# Designing a minibinder for a Flammeovirga START domain-containing protein

Target sequence: MKNIFTSLLLILLLSNKLLAQEWDIDKTENGSITVKSRVFNQENDGKKSQIVQYEASTIADVDISQLLKVIKDASKHKYFSEDTEESKKLRDLPNGEWLVYYLVDAPFPIPNNDLIVKMSMIEGVDEVSLYGTAVPDMYKMEDVKRMTYYNISYEIKKIEDGKSELITKVSMTPVTKAPDFLVKTWLPDGPSDIVKNIIIEAKKVNLD

Starting binder sequence: RLELIKEFIASLIARVKGNPEIQEVLAGLYEYVDEPEDDDDEDFDVVEFAFEKFLEMYKDDLSPELIEKIRSSFEEALNA

Folding the sequences together gives this model.
Amino acid sequence: MKNIFTSLLLILLLSNKLLAQEWDIDKTENGSITVKSRVFNQENDGKKSQIVQYEASTIADVDISQLLKVIKDASKHKYFSEDTEESKKLRDLPNGEWLVYYLVDAPFPIPNNDLIVKMSMIEGVDEVSLYGTAVPDMYKMEDVKRMTYYNISYEIKKIEDGKSELITKVSMTPVTKAPDFLVKTWLPDGPSDIVKNIIIEAKKVNLD
Amino acid sequence: RLELIKEFIASLIARVKGNPEIQEVLAGLYEYVDEPEDDDDEDFDVVEFAFEKFLEMYKDDLSPELIEKIRSSFEEALNA
């Protein structure tokens, strides 16, 4: 049976959960990258899940076609996603969708893990959006933990010739729960570095 | 041994009541330890790592005497 001190601690913890989950907003790379992020816990039917969300955005001197060639090519993703040991397209699916596999060699306390993402794309005149969601059952199990909740979007907009906006949004549950403050140590630099490295890889793409 | 760690975290929160950032971090640690999802050694390793990171992050905000007490209390809980 909890003592009065333990009960007061639980009341304090519950009062913190009553506050709206606000975004932390950071500017990195001398202000060229904006990262919005938050870490919170969500309960559904007695099961708690840790949710990590971020939106990272920049405007860079690249064309939509350069960004698209990098983002659509799964084999390039390990060059912009830190700790990714393997990234590859598994196969094409109907309706222009495709499956991607990621093997992540994460630093402690996150165990090595993998992720199966079903990707889709909506292409407009001056805008391309790519979406991914975890589909853990669409590939054989490996000898690592498999991530089951992961959603990503890449929104690419033309600003002018040779200049584009990239917005990347992620919502995920890490394969192993860790205290929120440990997860927050990855922010904002983790998402910022991903966006920076996407731009670096996109600049390597030759324009005809 | 996780119960001893919870009680220690609760007492530590009371000792840092002038610092709401540290109290919030410790409250998050208490909630993590108190969750009844898994009792395996994997959770205990994460708690140990979290305490070392906590001490590293706040070493300038805690007295050397308090830091040493935190380390010795956690080691005592580890060996329980």

All structures and outcomes here are computed predictions, unconfirmed by experiment.

## Step 1

Does changing the binder's A to E at position 14, P to L at position 36 and D to A at position 45 improve on the starting design?

Prediction: Yes, an improvement. This variant becomes the reference, the best design so far and the basis for further changes. In helix 1, E14 gains contact with target F5. Binder L36 makes no lasting contact, A45 grazes target F108 as D45 did, and V46 loses target A178. No single change can take the credit.

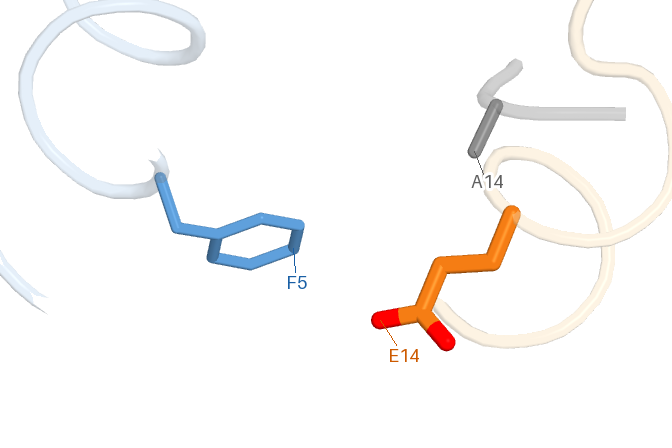
A to E at position 14, with the old side chain gray, the new one orange and target F5 blue. In every panel, a dashed line is a polar contact in that particular model; the text counts only contacts that most of the models share.

## Step 2

Do E to Y at position 35, A to L at position 45 and K to F at position 53 weaken or strengthen binding?

Prediction: They weaken it, so the reference stays. Binder Y35 lies against target K48 and K177 but cannot form glutamate's salt bridges, a plausible cost. Binder F53 adds target F181 and T185 to its L182 contact, yet the pose shifts, L45 leaves target F108 and A50 loses target L182.

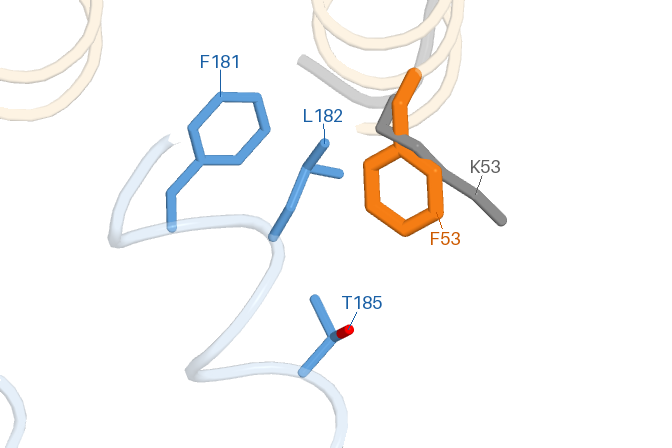
K to F at position 53, with target F181, L182 and T185.

## Step 3

Do L to I at position 29, E to A at position 35, F to L at position 49 and A to M at position 50 favor binding or disfavor it?

Prediction: They strongly disfavor it and are dropped. The binder can no longer be placed reliably. Alanine cannot keep E35's salt bridges, leucine may cover target F108, P109 and L182 less well than F49, and methionine may crowd target F181 and L182.

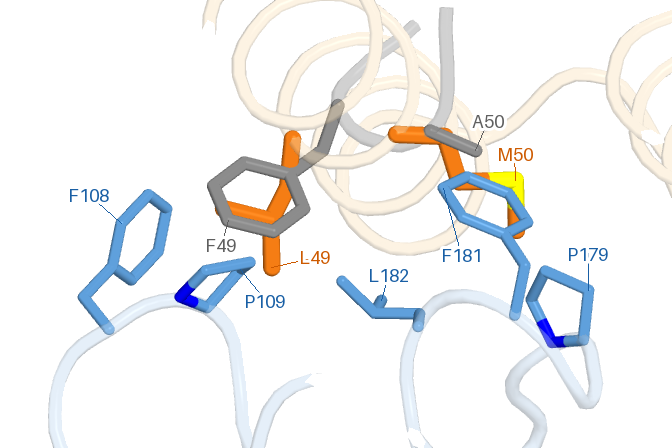
A to M at position 50 and F to L at position 49, with target F108, P109, P179, F181 and L182.

## Step 4

Are E to M at position 42, F to Y at position 49 and F to L at position 54 an improvement or a regression?

Prediction: Neither; the variant is on par and the reference stays. Binder M42 gains contact with target F108, Y49 still meets target F108, P109 and L182, and L54 keeps target F181. Retaining a ring at 49 and a hydrophobic side chain at 54 seems sufficient here.

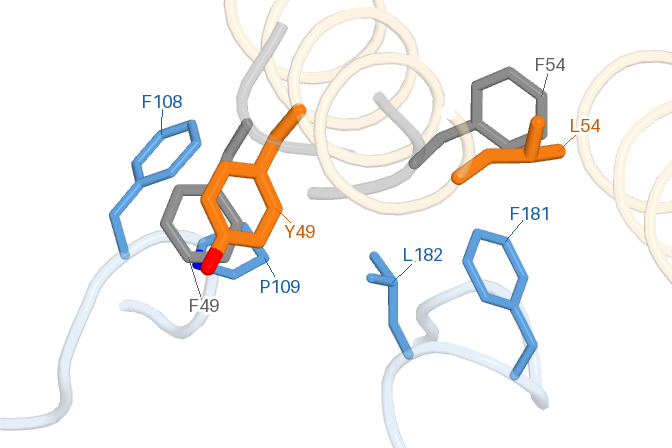
F to Y at position 49 and F to L at position 54, with target F108, P109, F181 and L182.

## Step 5

How do V to T at position 25 and E to D at positions 31 and 35 affect affinity?

Prediction: There is no discernible effect, and the reference stands. In helix 2, T25 touches target F181 like the similarly shaped valine. The shorter D31 loses a salt bridge to target K48, but D35 still pairs with target K48 and K177, suggesting that charge matters more than length at 35.

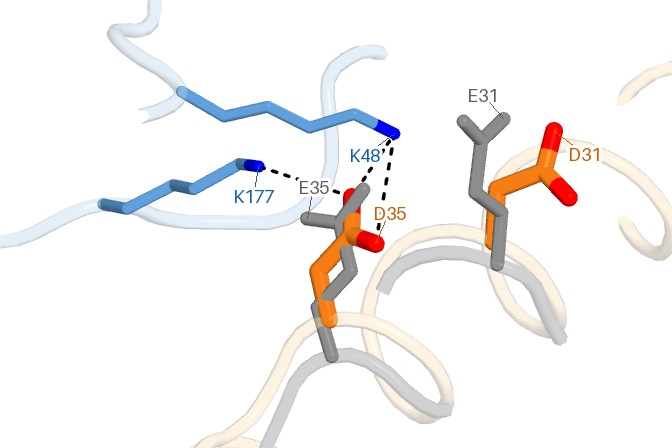
E to D at positions 31 and 35, with target K48 and K177.

## Step 6

Do A to D at position 27, E to S at position 42, A to V at position 50 and F to Y at position 54 improve on the reference?

Prediction: No, they are a large setback and are discarded. No dependable complex emerges. In the reference, binder positions 27 and 42 lack lasting contacts, while A50 and F54 both meet target F181. A branched valine or an added hydroxyl may fit poorly beside that ring.

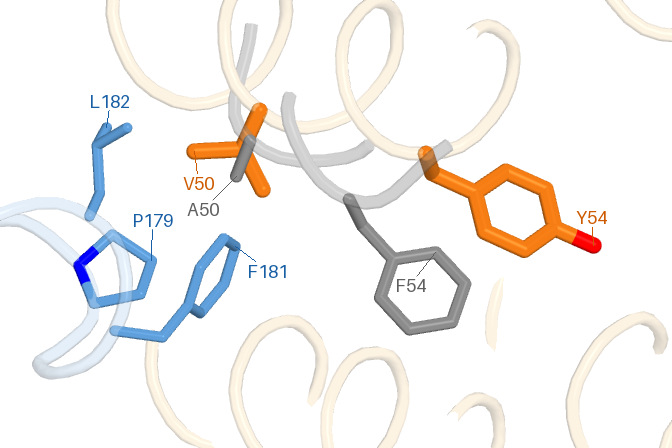
A to V at position 50 and F to Y at position 54, with target P179, F181 and L182.

## Step 7

Do I to L at position 9, E to Q at position 24 and A to S at position 50 weaken or strengthen binding?

Prediction: Neither; it holds steady, and the changes are not kept. Binder positions 9 and 24 remain off the interface. S50 keeps target F181 and trades L182 for P179. The pose shifts, and binder E42 reaches target P111, K145 and T176, though without a net benefit.

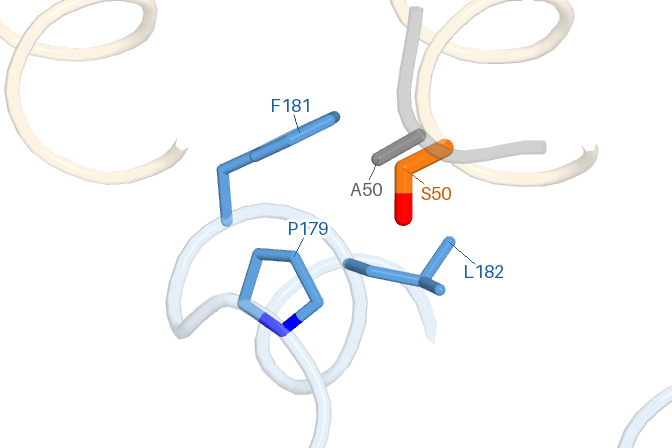
A to S at position 50, with target P179, F181 and L182.

## Step 8

Do E to Q at position 24, E to D at position 35 and A to S at position 50 favor binding or disfavor it?

Prediction: Neither, it seems, so the reference remains. Binder Q24 makes no lasting contact, D35 preserves both salt bridges, and S50 holds target F181 but loses L182. The E42 contacts of step 7 do not recur, so serine at 50 does not guarantee them.

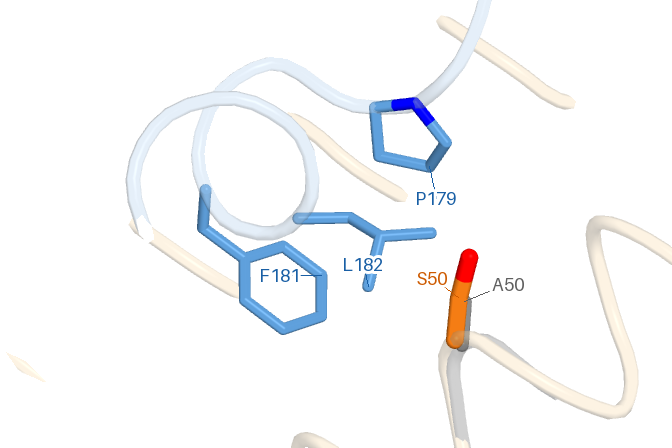
A to S at position 50, beside target P179, F181 and L182.

## Step 9

Are E to A at position 14, A to V at position 45 and F to E at position 54 an improvement or a regression?

Prediction: A severe regression, and none is kept. The binder's placement becomes uncertain. Replacing F54 with a charge beside the target's nonpolar F181 is a likely cause, though the changes facing target F5 and F108 may contribute.

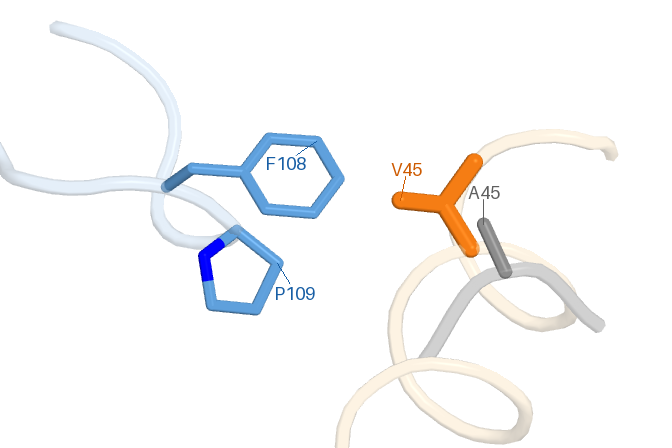
A to V at position 45, with target F108 and P109.

## Step 10

What happens to affinity with E to M at position 14, A to F at position 27, L to R at position 29 and F to L at position 49?

Prediction: It falls sharply, and the reference stays. With no trustworthy pose, only the old contacts offer clues. Charged arginine may be a poor substitute for binder L29 against target P179, and position 49 loses its aromatic ring, as in step 3.

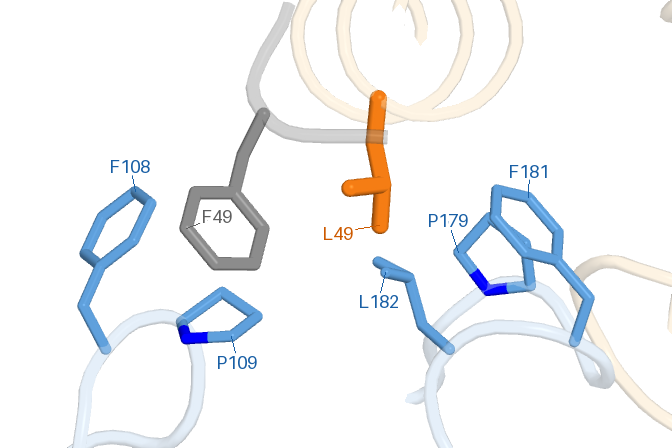
F to L at position 49, laid onto the reference's pose, with target F108, P109, P179, F181 and L182.

## Step 11

Do L to F at position 29, A to S at position 50 and K to T at position 53 improve on the reference?

Prediction: Yes, and this variant becomes the reference. Binder F29 adds target F181 to its P179 contact, T53 adds target F181 to L182, and S50 moves from target F181 and L182 to P179. In the shifted pose, binder E42 touches target P111, forms a salt bridge with K145 and hydrogen-bonds to T176. Step 7 had S50 and those E42 contacts without a gain, so the extra packing around F181 may make the difference.

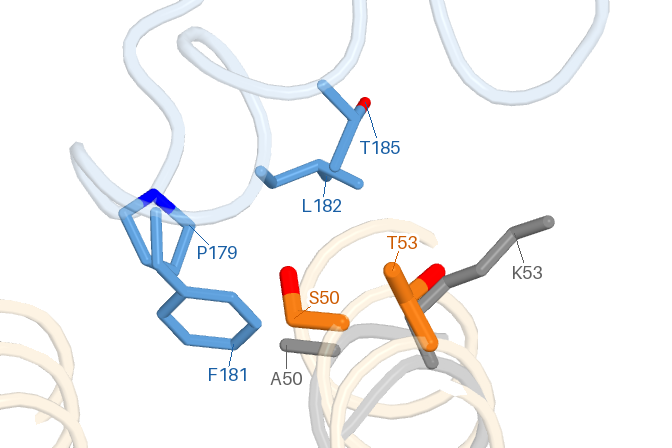
A to S at position 50 and K to T at position 53, with target P179, F181, L182 and T185.

## Step 12

Do F to L at position 29, Y to L at position 32, E to H at position 42 and A to K at position 45 weaken or strengthen binding?

Prediction: They weaken it greatly and are dropped. No reliable arrangement is found. In the reference, binder Y32 lies along target K177, A178 and P179 and hydrogen-bonds to the K177 backbone, which a leucine side chain cannot do. Losing the F29 ring and E42 charge, or putting lysine beside target F108, could also hurt.

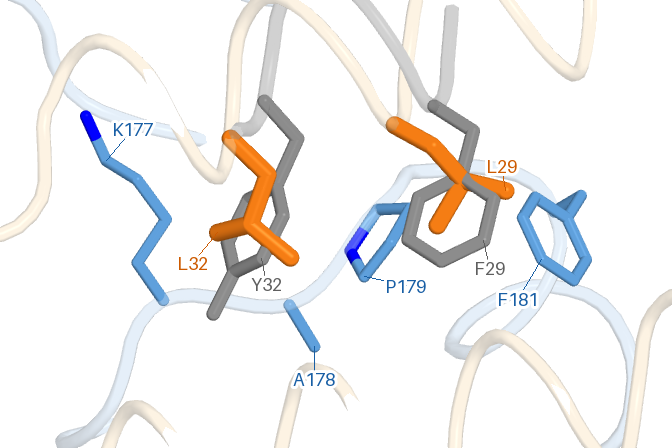
Y to L at position 32 and F to L at position 29, with target K177, A178, P179 and F181.

## Step 13

Do F to Y at position 29, E to D at position 42 and F to M at position 49 favor binding or disfavor it?

Prediction: They disfavor it, so the reference holds. Binder Y29 loses target P179, and M49 loses target F108. D42 keeps its charge but none of glutamate's contacts, suggesting that it is too short. New contacts from binder A45 to target P109 and S50 to target F181 do not compensate.

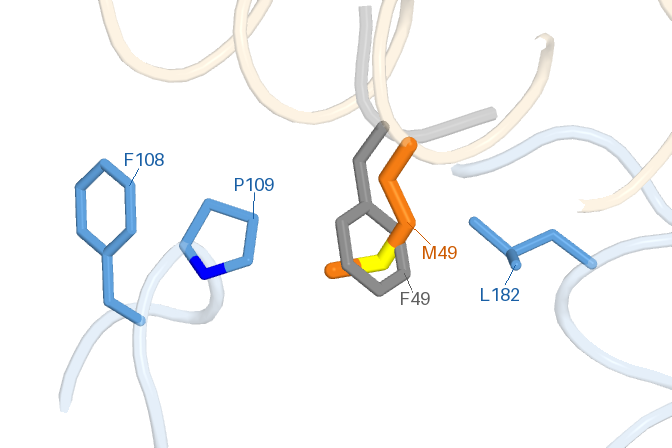
F to M at position 49, with target F108, P109 and L182.

## Step 14

Are E to T at position 42, A to Y at position 45 and T to E at position 53 an improvement or a regression?

Prediction: A regression, and they are set aside. Binder T42 only brushes target P109, P111 and T176, without the salt bridge or hydrogen bond. Y45 meets target F108 as alanine did, while E53 trades target F181 for T185. The lost polar links and F181 packing may both matter.

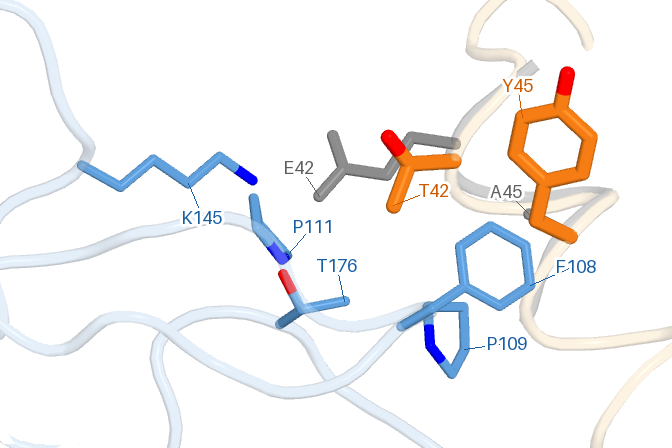
E to T at position 42 and A to Y at position 45, with target F108, P109, P111, K145 and T176.

## Step 15

How do D to E at position 38, V to I at position 47, F to M at position 51 and A to Q at position 80 affect affinity?

Prediction: Affinity increases, and this variant becomes the reference. Binder positions 38 and 80 lie in loops, and 47 and 51 in helix 3. None holds a target contact before or after, so the contacts do not explain the gain.

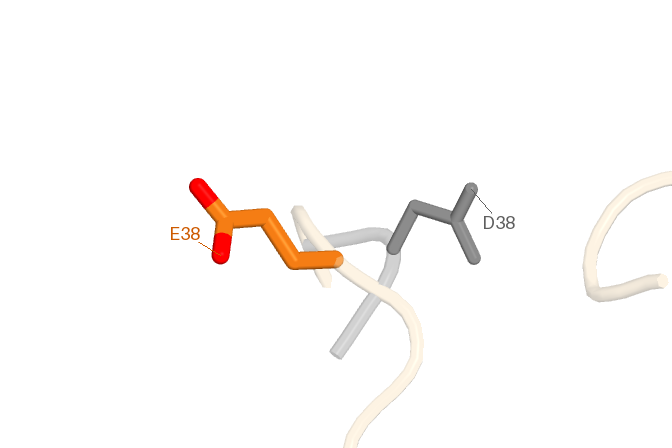
D to E at position 38, with no target residue near enough to draw.

## Step 16

Do Y to W at position 32, E to F at position 42 and S to F at position 50 improve on the reference?

Prediction: No, they are a major setback and are discarded. Binder W32 preserves tyrosine's contacts, including the backbone hydrogen bond, but F42 loses all of glutamate's. F50 spreads from target P179 onto P109, A178 and L182, while binder V46 moves from target A178 to F108. Losing E42 or crowding position 50 may outweigh the added packing.

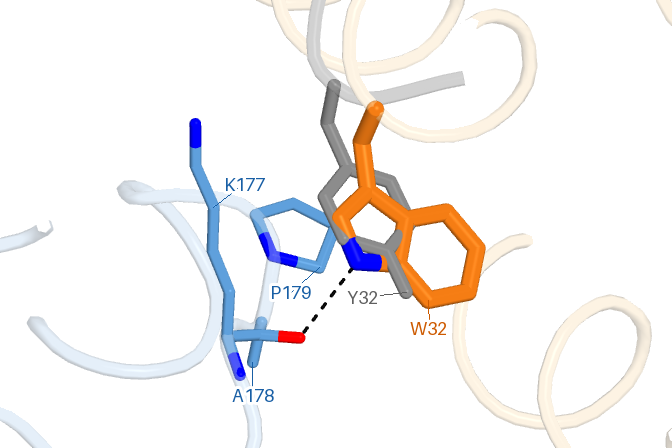
Y to W at position 32, with target K177, A178 and P179.

## Step 17

Do V to T at position 25, E to Q at position 75 and E to A at position 76 weaken or strengthen binding?

Prediction: Neither; it is steady, and the reference stays. Binder T25 keeps valine's contact with target F181, as in step 5. Positions 75 and 76, in helix 4, remain off the interface.

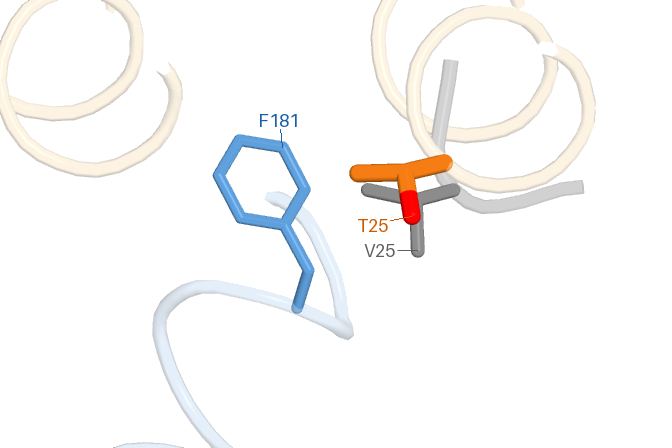
V to T at position 25, with target F181.

## The resulting design

The best design comes from step 15 and carries the changes of steps 1, 11 and 15. It is predicted to bind far better than the start, with a confidently modelled interface.

Final binder sequence: RLELIKEFIASLIERVKGNPEIQEVLAGFYEYVDELEEDDDEDFAVIEFSMETFLEMYKDDLSPELIEKIRSSFEEALNQ

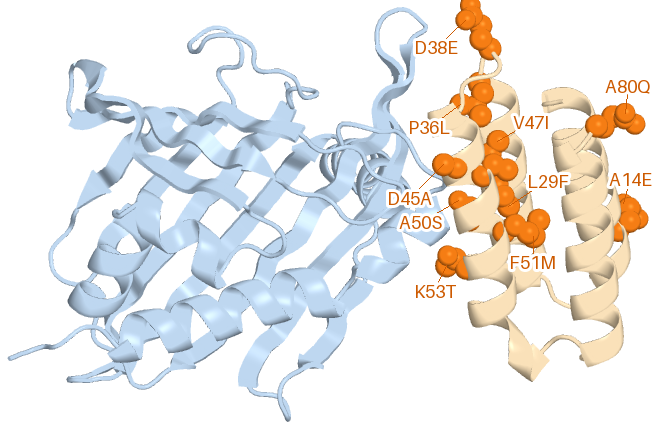
The final complex, with the target pale blue, the binder pale orange and side chains that differ from the start as orange spheres.

## What this target wants from a binder

The predictions favor packing from binder helices 2 and 3 over the target's nonpolar F108, P109, P179, F181 and L182. Because changes came in groups, each position's preference is an inference.

Binder V25, F29, T53, F54 and M57 surround target F181. Phenylalanine is favored at 29 and threonine at 53, while 25 tolerates threonine and 54 tolerates leucine. Position 49 appears to need a ring, F or Y, against target F108, P109 and L182, with A45 and V46 packing nearby. Position 50 suits a small side chain, A or S.

Polar contacts complete the modelled interface. Binder Y32 hydrogen-bonds to the backbone of target K177, and either E or D at 35 pairs with target K48 and K177. In the final pose, position 42 seems to need glutamate's reach to meet target K145 and T176.

The predictions argue against removing those acids once they are paired, enlarging A45, putting anything bulkier than serine at 50, losing the ring at 49, or adding a hydroxyl or charge at 29 or 54.